# Mutating a minibinder against a putative pre-16S rRNA nuclease

The target was the putative pre-16S rRNA nuclease of Pelagibacter ubique.

Target sequence: MITIEDFKIKHTNKVRFIGLDLGSKRIGVSICDERQSIATPFKTINKTNTNELIDELKIIIKDNNIGGIIVGNPVNMDGSLGRSAQSVNDVASNISKSIDLPVILWDERLSTVGAFNLSSLLDVNVSKRVKTIDQNAAAFILQGAIDFLNN

Starting binder sequence: MSKVLKRVLELVDGGLRKRQPILPDLPYEDLDAEEVKRELERRYGVKVELEFLENLGIKAKKYRFRYNGLYVTVVLVEQDGRIVFIIYLFDAR

This is the structural model for those sequences.
């Protein structure tokens, strides 16, 4: 994994990024355009283990010409209920070792003046149409990162 | 003004007041992009930049303005019959 500052120096324009919201059971995936202007929800991966997650990510990367991976930074979680900062770092590290692309942890406080709390977005009770909530969170993560990188 | 547009404006107000990003899931409505721009301009007394974007066949509208020392970005994305609504706030320094 690399820092956001290193990524800003090393990243190339004209490639897509994906954004990941790493939940314990579900992974939200977002994708941006090649101009890195807009992030949109893409899909939800039901994670059974890290190796199966990595296999699905490799397909997405190949099919969409992905040049970088943005992972939401759990340091913004209040006391790390659910998926801890260590667990997210472990999964992100395994992704970085297995996939030959830049992987960064995105701290969403860099895109706002106030503290960002991703868990408050997940506390909203959504009706039986909850399958897109993870993708939307991933789009939020990716949009904040690409706006920061290109300002 | 439509119910969805009223809700979008209420969410923008809430995000600006709390200085927090918002990620609601709203029912689909084909909002007039120029009307959204004009309502944001009227409500906050600002000039709003509107950009039409497309990503993998998904159309999005990105509204940017400066308000009370913040850069504000509002993104409306239509997907699967719903609107994904995103607000970002940056310090305008």
């Amino acid at each position: 994994m690399i820092t956001i500052e290193d990524f800003k120096i090393k990243h190339t324009n004209k490639v897509r990024f994906i954004g990941l919201d790493l939940g314990s059971k579900r992974i939200g995936v977002s994708i941006c355009d090649e101009r890195q202007s807009i992030a949109t929800p893409f899909k939800t991966i039901n994670k059974t283990n890290t190796n199966e997650l990595i296999d699905e990510l490799k397909i997405i990367i190949k099919d969409n010409n992905i040049g970088g991976i943005i992972v939401g930074n759990p340091v913004n979680m209040d006391g790390s209920l659910g998926r801890s900062a260590q667990s997210v770092n472990d999964v992100a590290s395994n992704i970085s070792k297995s996939i030959d692309l830049p992987v960064i942890l995105w701290d969403e406080r860099l895109s706002t003046v106030g503290a960002f709390n991703l868990s408050s977005l997940l506390d909203v009770n959504v009706s039986k149409r909850v399958k897109t909530i993870d993708q939307n969170a991933a789009a939020f993560i990716l949009q904040g990162a690409i706006d920061f990188l290109n300002n | 003004m439509s119910k969805v547009l009223k809700r979008v404006l209420e969410l923008v107000d809430g995000g600006l007041r709390k200085r927090q990003p918002i990620l609601p899931d709203l029912p689909y409505e084909d909002l007039d992009a120029e009307e959204v721009k004009r309502e944001l301009e009227r409500r906050y007394g600002v000039k709003v930049e509107l950009e039409f974007l497309e990503n993998l066949g998904i159309k999005a509208k990105k509204y940017r303005f400066r308000y009370n020392g913040l850069y504000v970005t509002v993104v409306l994305v239509e997907q699967d019959g719903r609107i994904v609504f995103i607000i970002y706030l940056f310090d305008a320094r």

Every structure and binding outcome here came from prediction, not measurement.

## L70Y

The binder's Leu70, on strand 4, rested against the target's Val113. With tyrosine there, predicted binding was essentially unchanged. Tyr70 hydrogen-bonded to the target's Asn117 in a shifted pose, apparently an even trade for the hydrophobic contact. The starting design remained the running best.

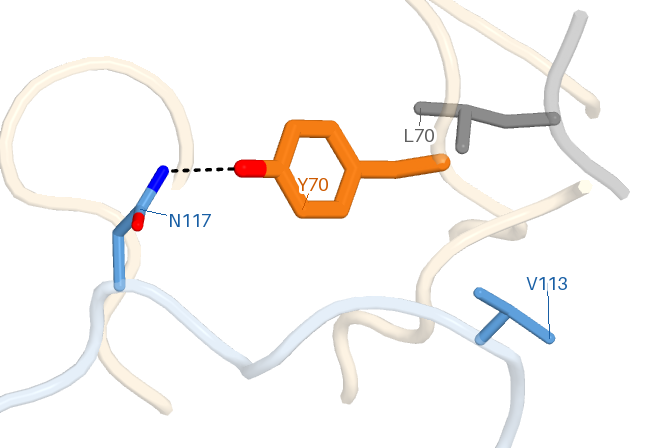
L70Y beside the target's Val113 and Asn117, with the old side chain gray, the new one orange and target residues blue. Each close-up shows one of several predicted models, with close polar atoms joined by dashes; the text counts only contacts that most of the models share.

## D91W

Tryptophan replaced the binder's Asp91, a strand 5 residue with no consistent target partner. The mutant was expected to bind about as well as the start and was set aside. Trp91 lay against the target's Val113 and Gly114 and hydrogen-bonded to the Val113 backbone, but the binder shifted, and losses elsewhere may have offset these gains.

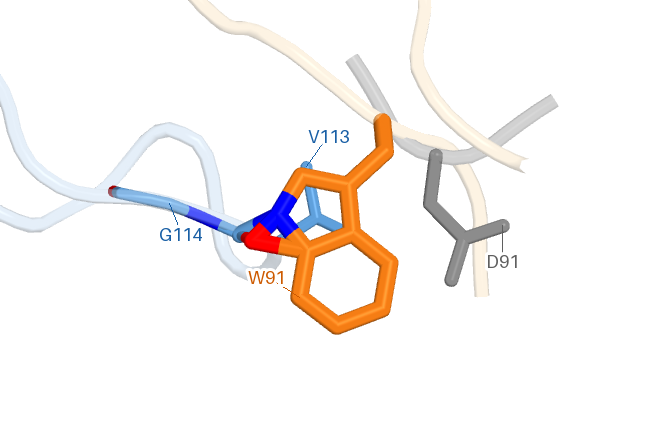
D91W with the target's Val113 and Gly114.

## D25E+Y88N

The binder's Asp25, on strand 1, made no lasting contact, while Tyr88, on strand 5, only grazed the target's Phe140. Mutating both improved predicted binding, and this mutant became the running best.

In an adjusted pose, Glu25 hydrogen-bonded to the target's Asn136, and Asn88 to its Ser111 and Asp147. Longer reach at 25 and a compact amide at 88 could each have helped, but their effects were not separated.

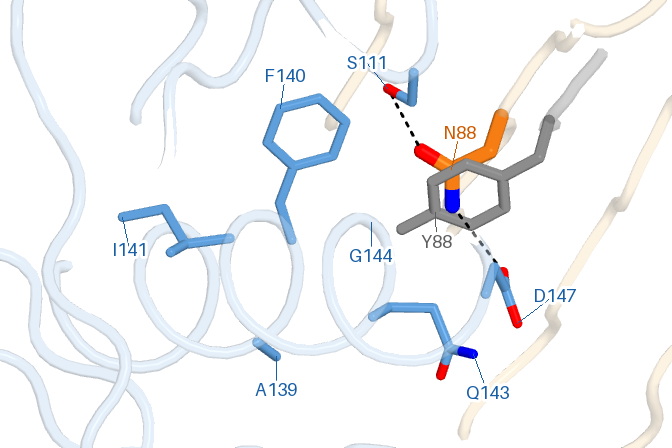
Y88N among target residues including Ser111, Phe140 and Asp147.

## F90W

On strand 5, the binder's Phe90 touched the target's Ser111, Asp147 and Phe148. Enlarging it to tryptophan left predicted binding about the same, so phenylalanine stayed. Trp90 met the target's Trp106, Ser111, Gly144 and Phe148, suggesting that this partly aromatic patch accepted either ring without rewarding extra bulk.

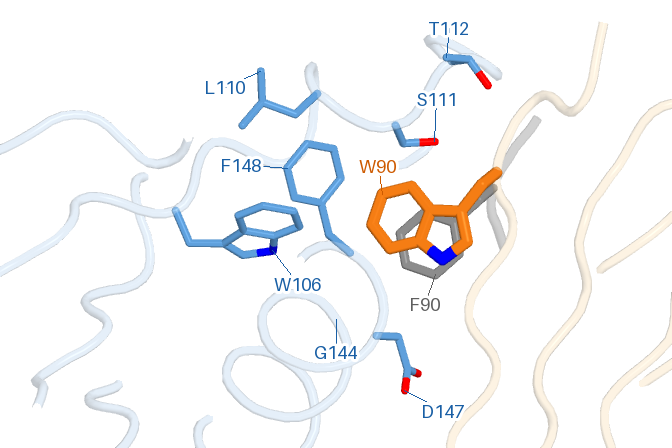
F90W near target residues including Trp106, Ser111 and Phe148.

## N88H

The binder's Asn88, hydrogen-bonded to the target's Ser111 and Asp147, became histidine. This mutant was expected to be a stronger binder and took over as the running best.

His88 nestled against the target's Phe140, Gln143 and Gly144 and hydrogen-bonded to the backbone of Phe140 and Gly144. In this background, the gain probably came from a small ring that could combine close packing with polar bonds to the target helix.

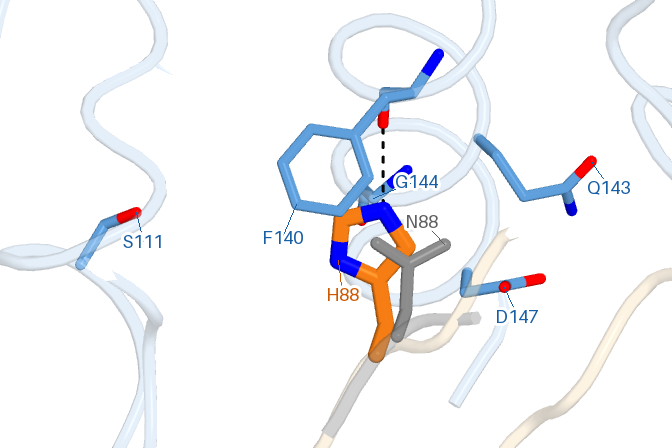
N88H with the target's Ser111, Phe140, Gln143, Gly144 and Asp147.

## I22D

Ile22, on the binder's strand 1, only brushed the target's Ser120 and Leu121. Aspartate there greatly reduced predicted binding. Asp22 found no stable partner, the binder moved, and its Glu25 lost the bond to the target's Asn136. Isoleucine favors strands and may have supported the local structure in a way that a charged residue could not.

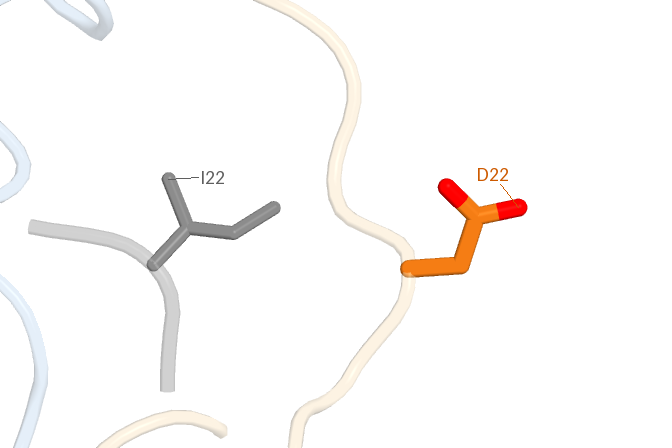
I22D, with the old binder overlaid on the new pose and no target residue near enough to draw.

## Q20E+I86N

The binder's loop residue Gln20 skimmed the target's Asn117 and Ser120, while Ile86, on strand 5, covered the target's Ala139, Phe140 and Gln143. Predicted binding was effectively unchanged by the pair, which was not kept.

Asn86 retained only the Phe140 contact, while Glu20 formed a main-chain hydrogen bond with the target's Ala115. Gains along the loop may have balanced the thinner packing.

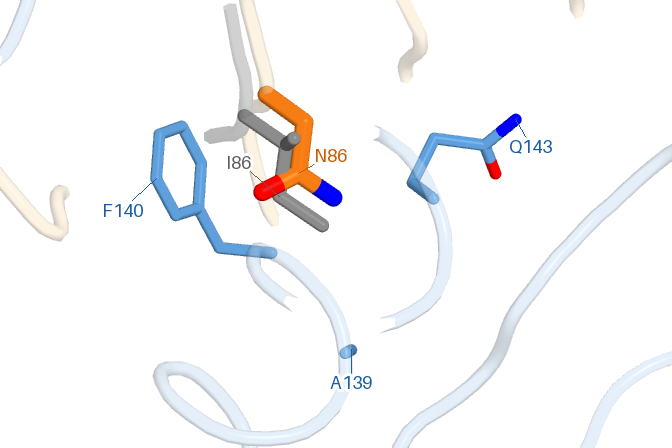
I86N with the target's Ala139, Phe140 and Gln143.

## L56Q+D91R

Leu56, in a binder loop, sat against the target's Arg16, Ile31 and Phe42, whereas the binder's Asp91 had no regular partner. The double mutant was expected to be a weaker binder.

Gln56 kept Ile31 and hydrogen-bonded to the target's Asn64 but left Arg16 and Phe42, and Arg91 reached the target's Gly114. Losing leucine's hydrophobic fit was a plausible cause, although neither mutation was tried alone.

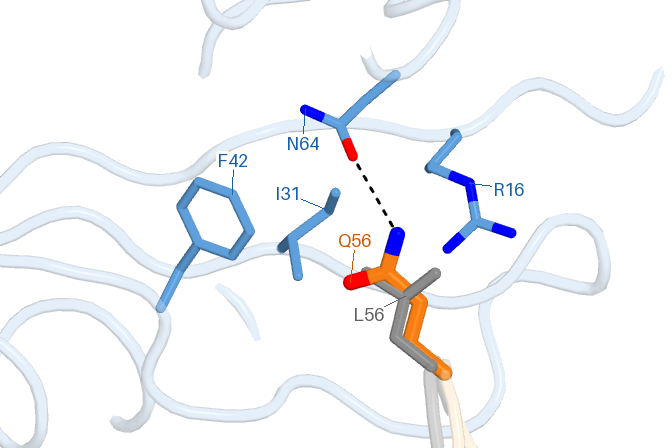
L56Q with the target's Arg16, Ile31, Phe42 and Asn64.

## Q20K+I22R

Positive charges replaced the binder's Gln20 and Ile22, which had made glancing contact around the target's Asn117, Ser120 and Leu121. Predicted binding fell sharply.

Arg22 formed a salt bridge with the target's Asp123 in an altered pose, Lys20 found no lasting partner, and the binder's Glu25 again parted from the target's Asn136. Together with I22D, this suggested that position 22 tolerated neither charge, though Lys20 may have contributed.

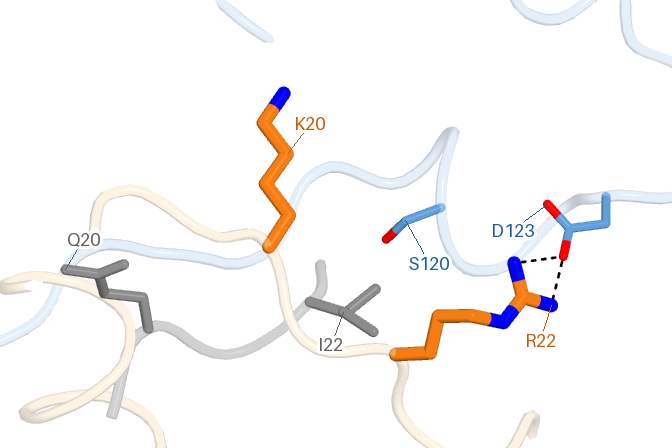
Q20K+I22R near the target's Ser120 and Asp123, with the old binder overlaid on the new pose.

## N55F

Asn55, on the binder's strand 2, hydrogen-bonded to the target's Arg16, Thr40 and Ile31 backbone and touched its Cys32 and Asp33. With phenylalanine instead, the design was expected to be a much weaker binder.

Phe55 touched all the same residues but made none of the hydrogen bonds, and the pose changed. The site evidently favored an amide that could both donate and accept bonds over a ring that merely filled space.

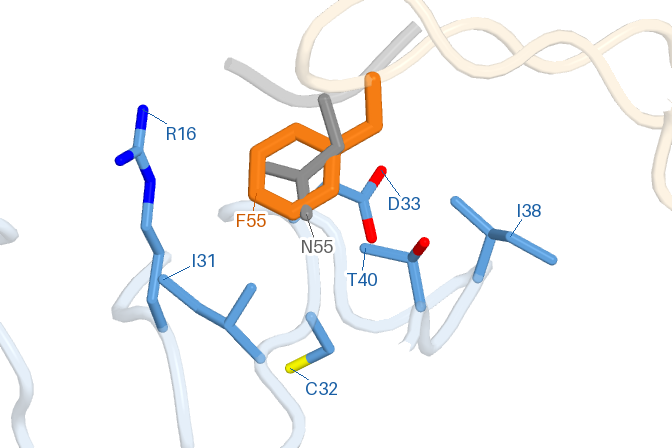
N55F among target residues including Arg16, Ile31 and Thr40.

## E25P+T73V

The binder's Glu25 hydrogen-bonded to the target's Thr132 and Asn136, and Thr73, on strand 4, lightly touched the target's Asp147. Changing both reduced predicted binding by a wide margin.

The binder shifted, with Pro25 against the target's Asp123 and Val73 against Asp147. Proline removed glutamate's bonds and, lacking a backbone NH, may have distorted strand 1. The share due to valine was unknown.

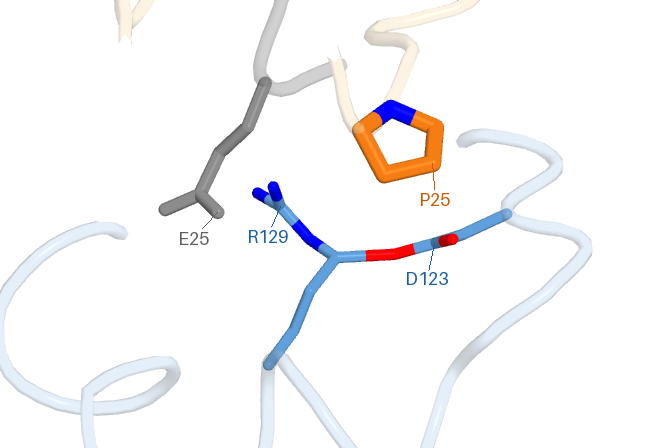
E25P near the target's Asp123 and Arg129, with the old binder superposed on the new pose.

## N55T+A60V

This mutant altered the binder's Asn55, with its bonds to the target's Arg16, Ile31 and Thr40, and Ala60, on strand 3, which abutted the target's Ile38. Predicted binding was greatly reduced.

No reliable model of the complex emerged, so there were no new contacts to interpret. Threonine might have been too short to replace asparagine's bonds, or valine might have crowded Ile38.

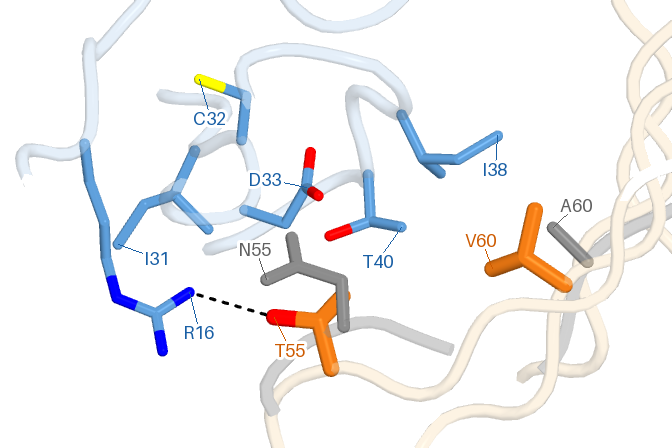
N55T+A60V with target residues including Arg16, Ile31, Ile38 and Thr40.

## P24I+D91P

Neither Pro24, on the binder's strand 1, nor its Asp91 engaged the target consistently. The mutant carrying both changes was expected to be a stronger binder and became the running best.

Ile24 just reached the target's Arg129 and Val130, and the Pro91 backbone hydrogen-bonded to the target's Asn151. The binder's Leu89 also gained a main-chain bond with the target's Ser111. The benefit may have lain in backbone shape, from removing a proline in strand 1, stiffening the end of strand 5, or both.

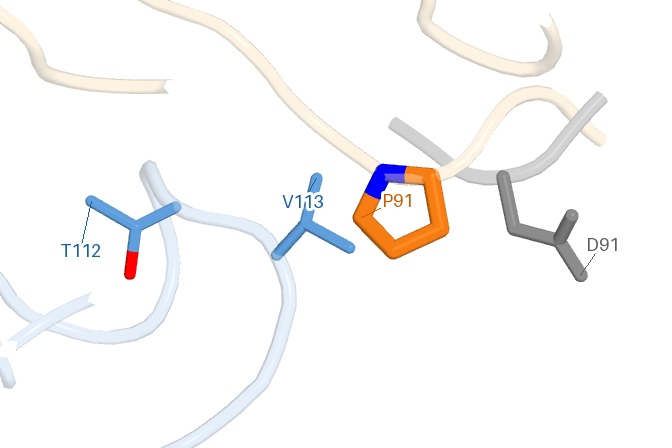
D91P with the target's Thr112 and Val113.

## T73Q+H88L

The binder's Thr73 now hydrogen-bonded to the target's Asp147, and His88 bridged the target's Ser111 and the helix bearing Phe140, Gln143 and Gly144. Replacing both reduced predicted binding.

Gln73 preserved the Asp147 bond, but Leu88 made only faint contact with Phe140, and the binder's Glu51 and Lys62 lost their salt bridges as the pose moved. Leucine's inability to form side-chain hydrogen bonds seemed the likelier cause, though it was not isolated.

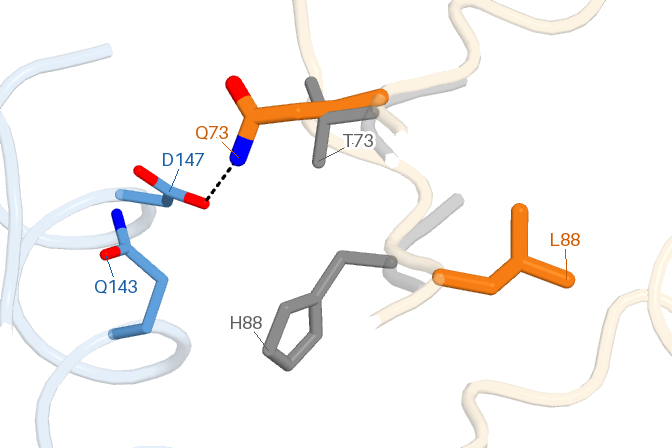
T73Q+H88L near the target's Gln143 and Asp147, with the old binder overlaid on the new pose.

## E25Q+Q79Y

The binder's Glu25 bonded to the target's Asn136, and Gln79, on strand 4, leaned on the target's Pro41. Predicted binding held about level when both were mutated, so the running best stood.

In a shifted pose, Gln25 met the target's Leu122, while Tyr79 kept Pro41 and hydrogen-bonded to the target's Gln135. The Asn136 bond thus appeared replaceable when other contacts formed.

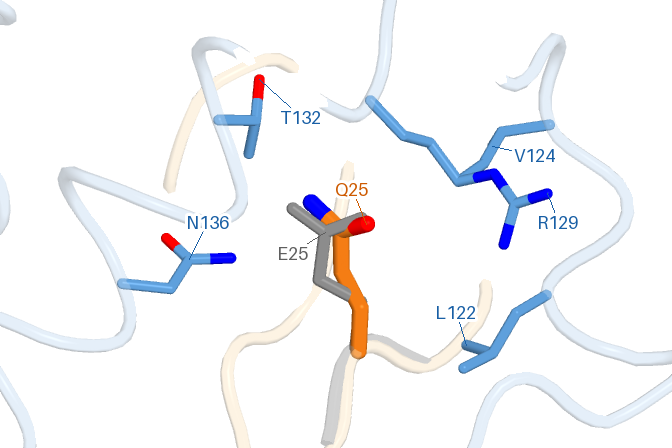
E25Q near target residues including Leu122 and Asn136, with the old binder superposed on the new pose.

## Q20E+H88N

The binder's Gln20, in slight contact with the target's Ser120, became glutamate, and His88, between the target's Ser111 and Phe140 helix, returned to asparagine. Predicted binding was roughly unchanged, and neither mutation was carried forward.

Asn88 held only Ser111, while Glu20 touched the target's Val113 and hydrogen-bonded to its Asn117. Since histidine had earlier outperformed asparagine, new contacts around the binder's Glu20 may have masked a loss at 88.

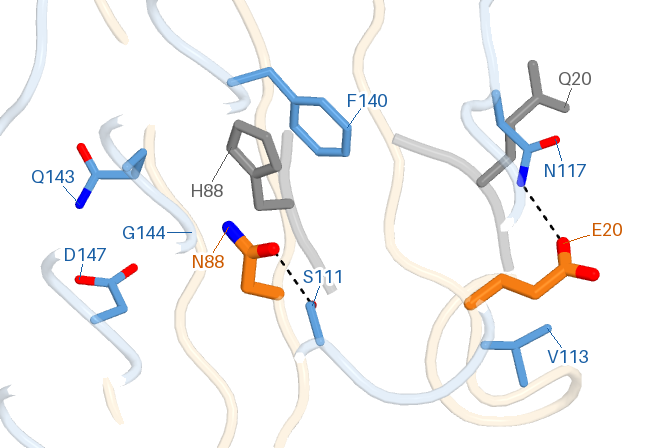
Q20E+H88N with target residues including Ser111, Val113, Asn117 and Phe140.

## L70Q+P91S

The binder's Leu70 touched the target's Val113, and the Pro91 backbone bonded to the target's Asn151. With both made polar, the mutant was expected to bind about as well as the running best, which was retained.

Gln70 lay against the target's Thr112, and the Ser91 backbone hydrogen-bonded to it, perhaps compensating for bonds lost at the target's Ser111. Proline did not appear essential at 91.

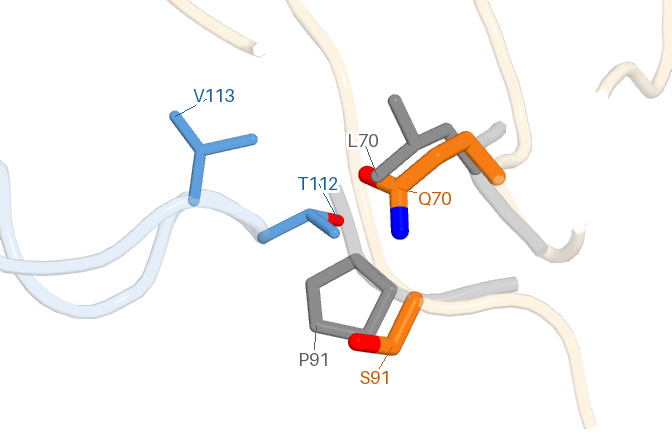
L70Q+P91S with the target's Thr112 and Val113.

## E25P+L89P

Prolines replaced the binder's Glu25, partner of the target's Asn136, and Leu89, whose strand 5 backbone paired with the target's Ser111 and Thr112. The result was expected to be a weaker binder.

Pro25 settled against the target's Leu118, Leu121 and Leu122 in a changed pose, and Pro89 had no persistent contact. Proline cannot donate a backbone hydrogen bond, so it could have disturbed either strand.

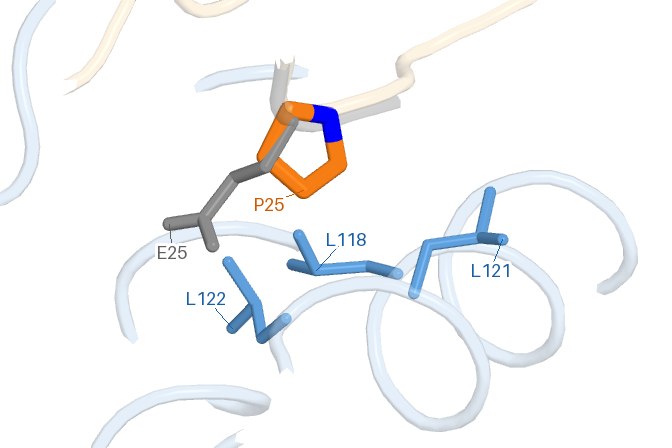
E25P near the target's Leu118, Leu121 and Leu122, with the old binder overlaid on the new pose.

## P24I+D25E+Y88H+D91P

The best design overall carried these four mutations and was expected to be a much stronger binder than the start, with a confidently modelled interface.

Final binder sequence: MSKVLKRVLELVDGGLRKRQPILIELPYEDLDAEEVKRELERRYGVKVELEFLENLGIKAKKYRFRYNGLYVTVVLVEQDGRIVFIIHLFPAR

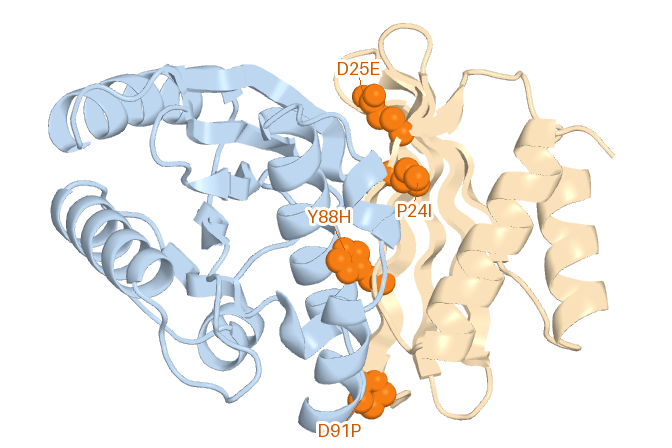
The whole final complex, with the target pale blue, the binder pale orange and side chains that differ from the start as orange spheres.

## What this target wants from a binder

Around the target's Arg16, Ile31 and Thr40, the predictions favored asparagine at binder position 55 for hydrogen bonding and, less certainly, leucine at 56 for packing. Nearby, the binder's Leu53, Ala60 and Val75 covered the target's Ile38, while Glu51 and Lys62 formed salt bridges with the target's Arg35 and Asp147, respectively, although none of these was varied alone.

Along the target's helix from Asn136 to Phe148, they favored histidine at binder position 88, where it could both pack and hydrogen-bond. The best design supported it with an aromatic ring at 90, a backbone at 89 free to pair with the target's Ser111 and Thr112, and a glutamate at 25 reaching the target's Asn136. Isoleucine at 24 and proline at 91 were favored as a pair, though binder positions 70 and 91 tolerated varied side chains.

The predictions argued against charge at binder position 22 and against replacing the amide at 55. On the evidence of double mutants, they also disfavored proline at 25 or 89 and leucine at 88. New contacts alone often brought no predicted gain, especially when they came at the expense of existing ones.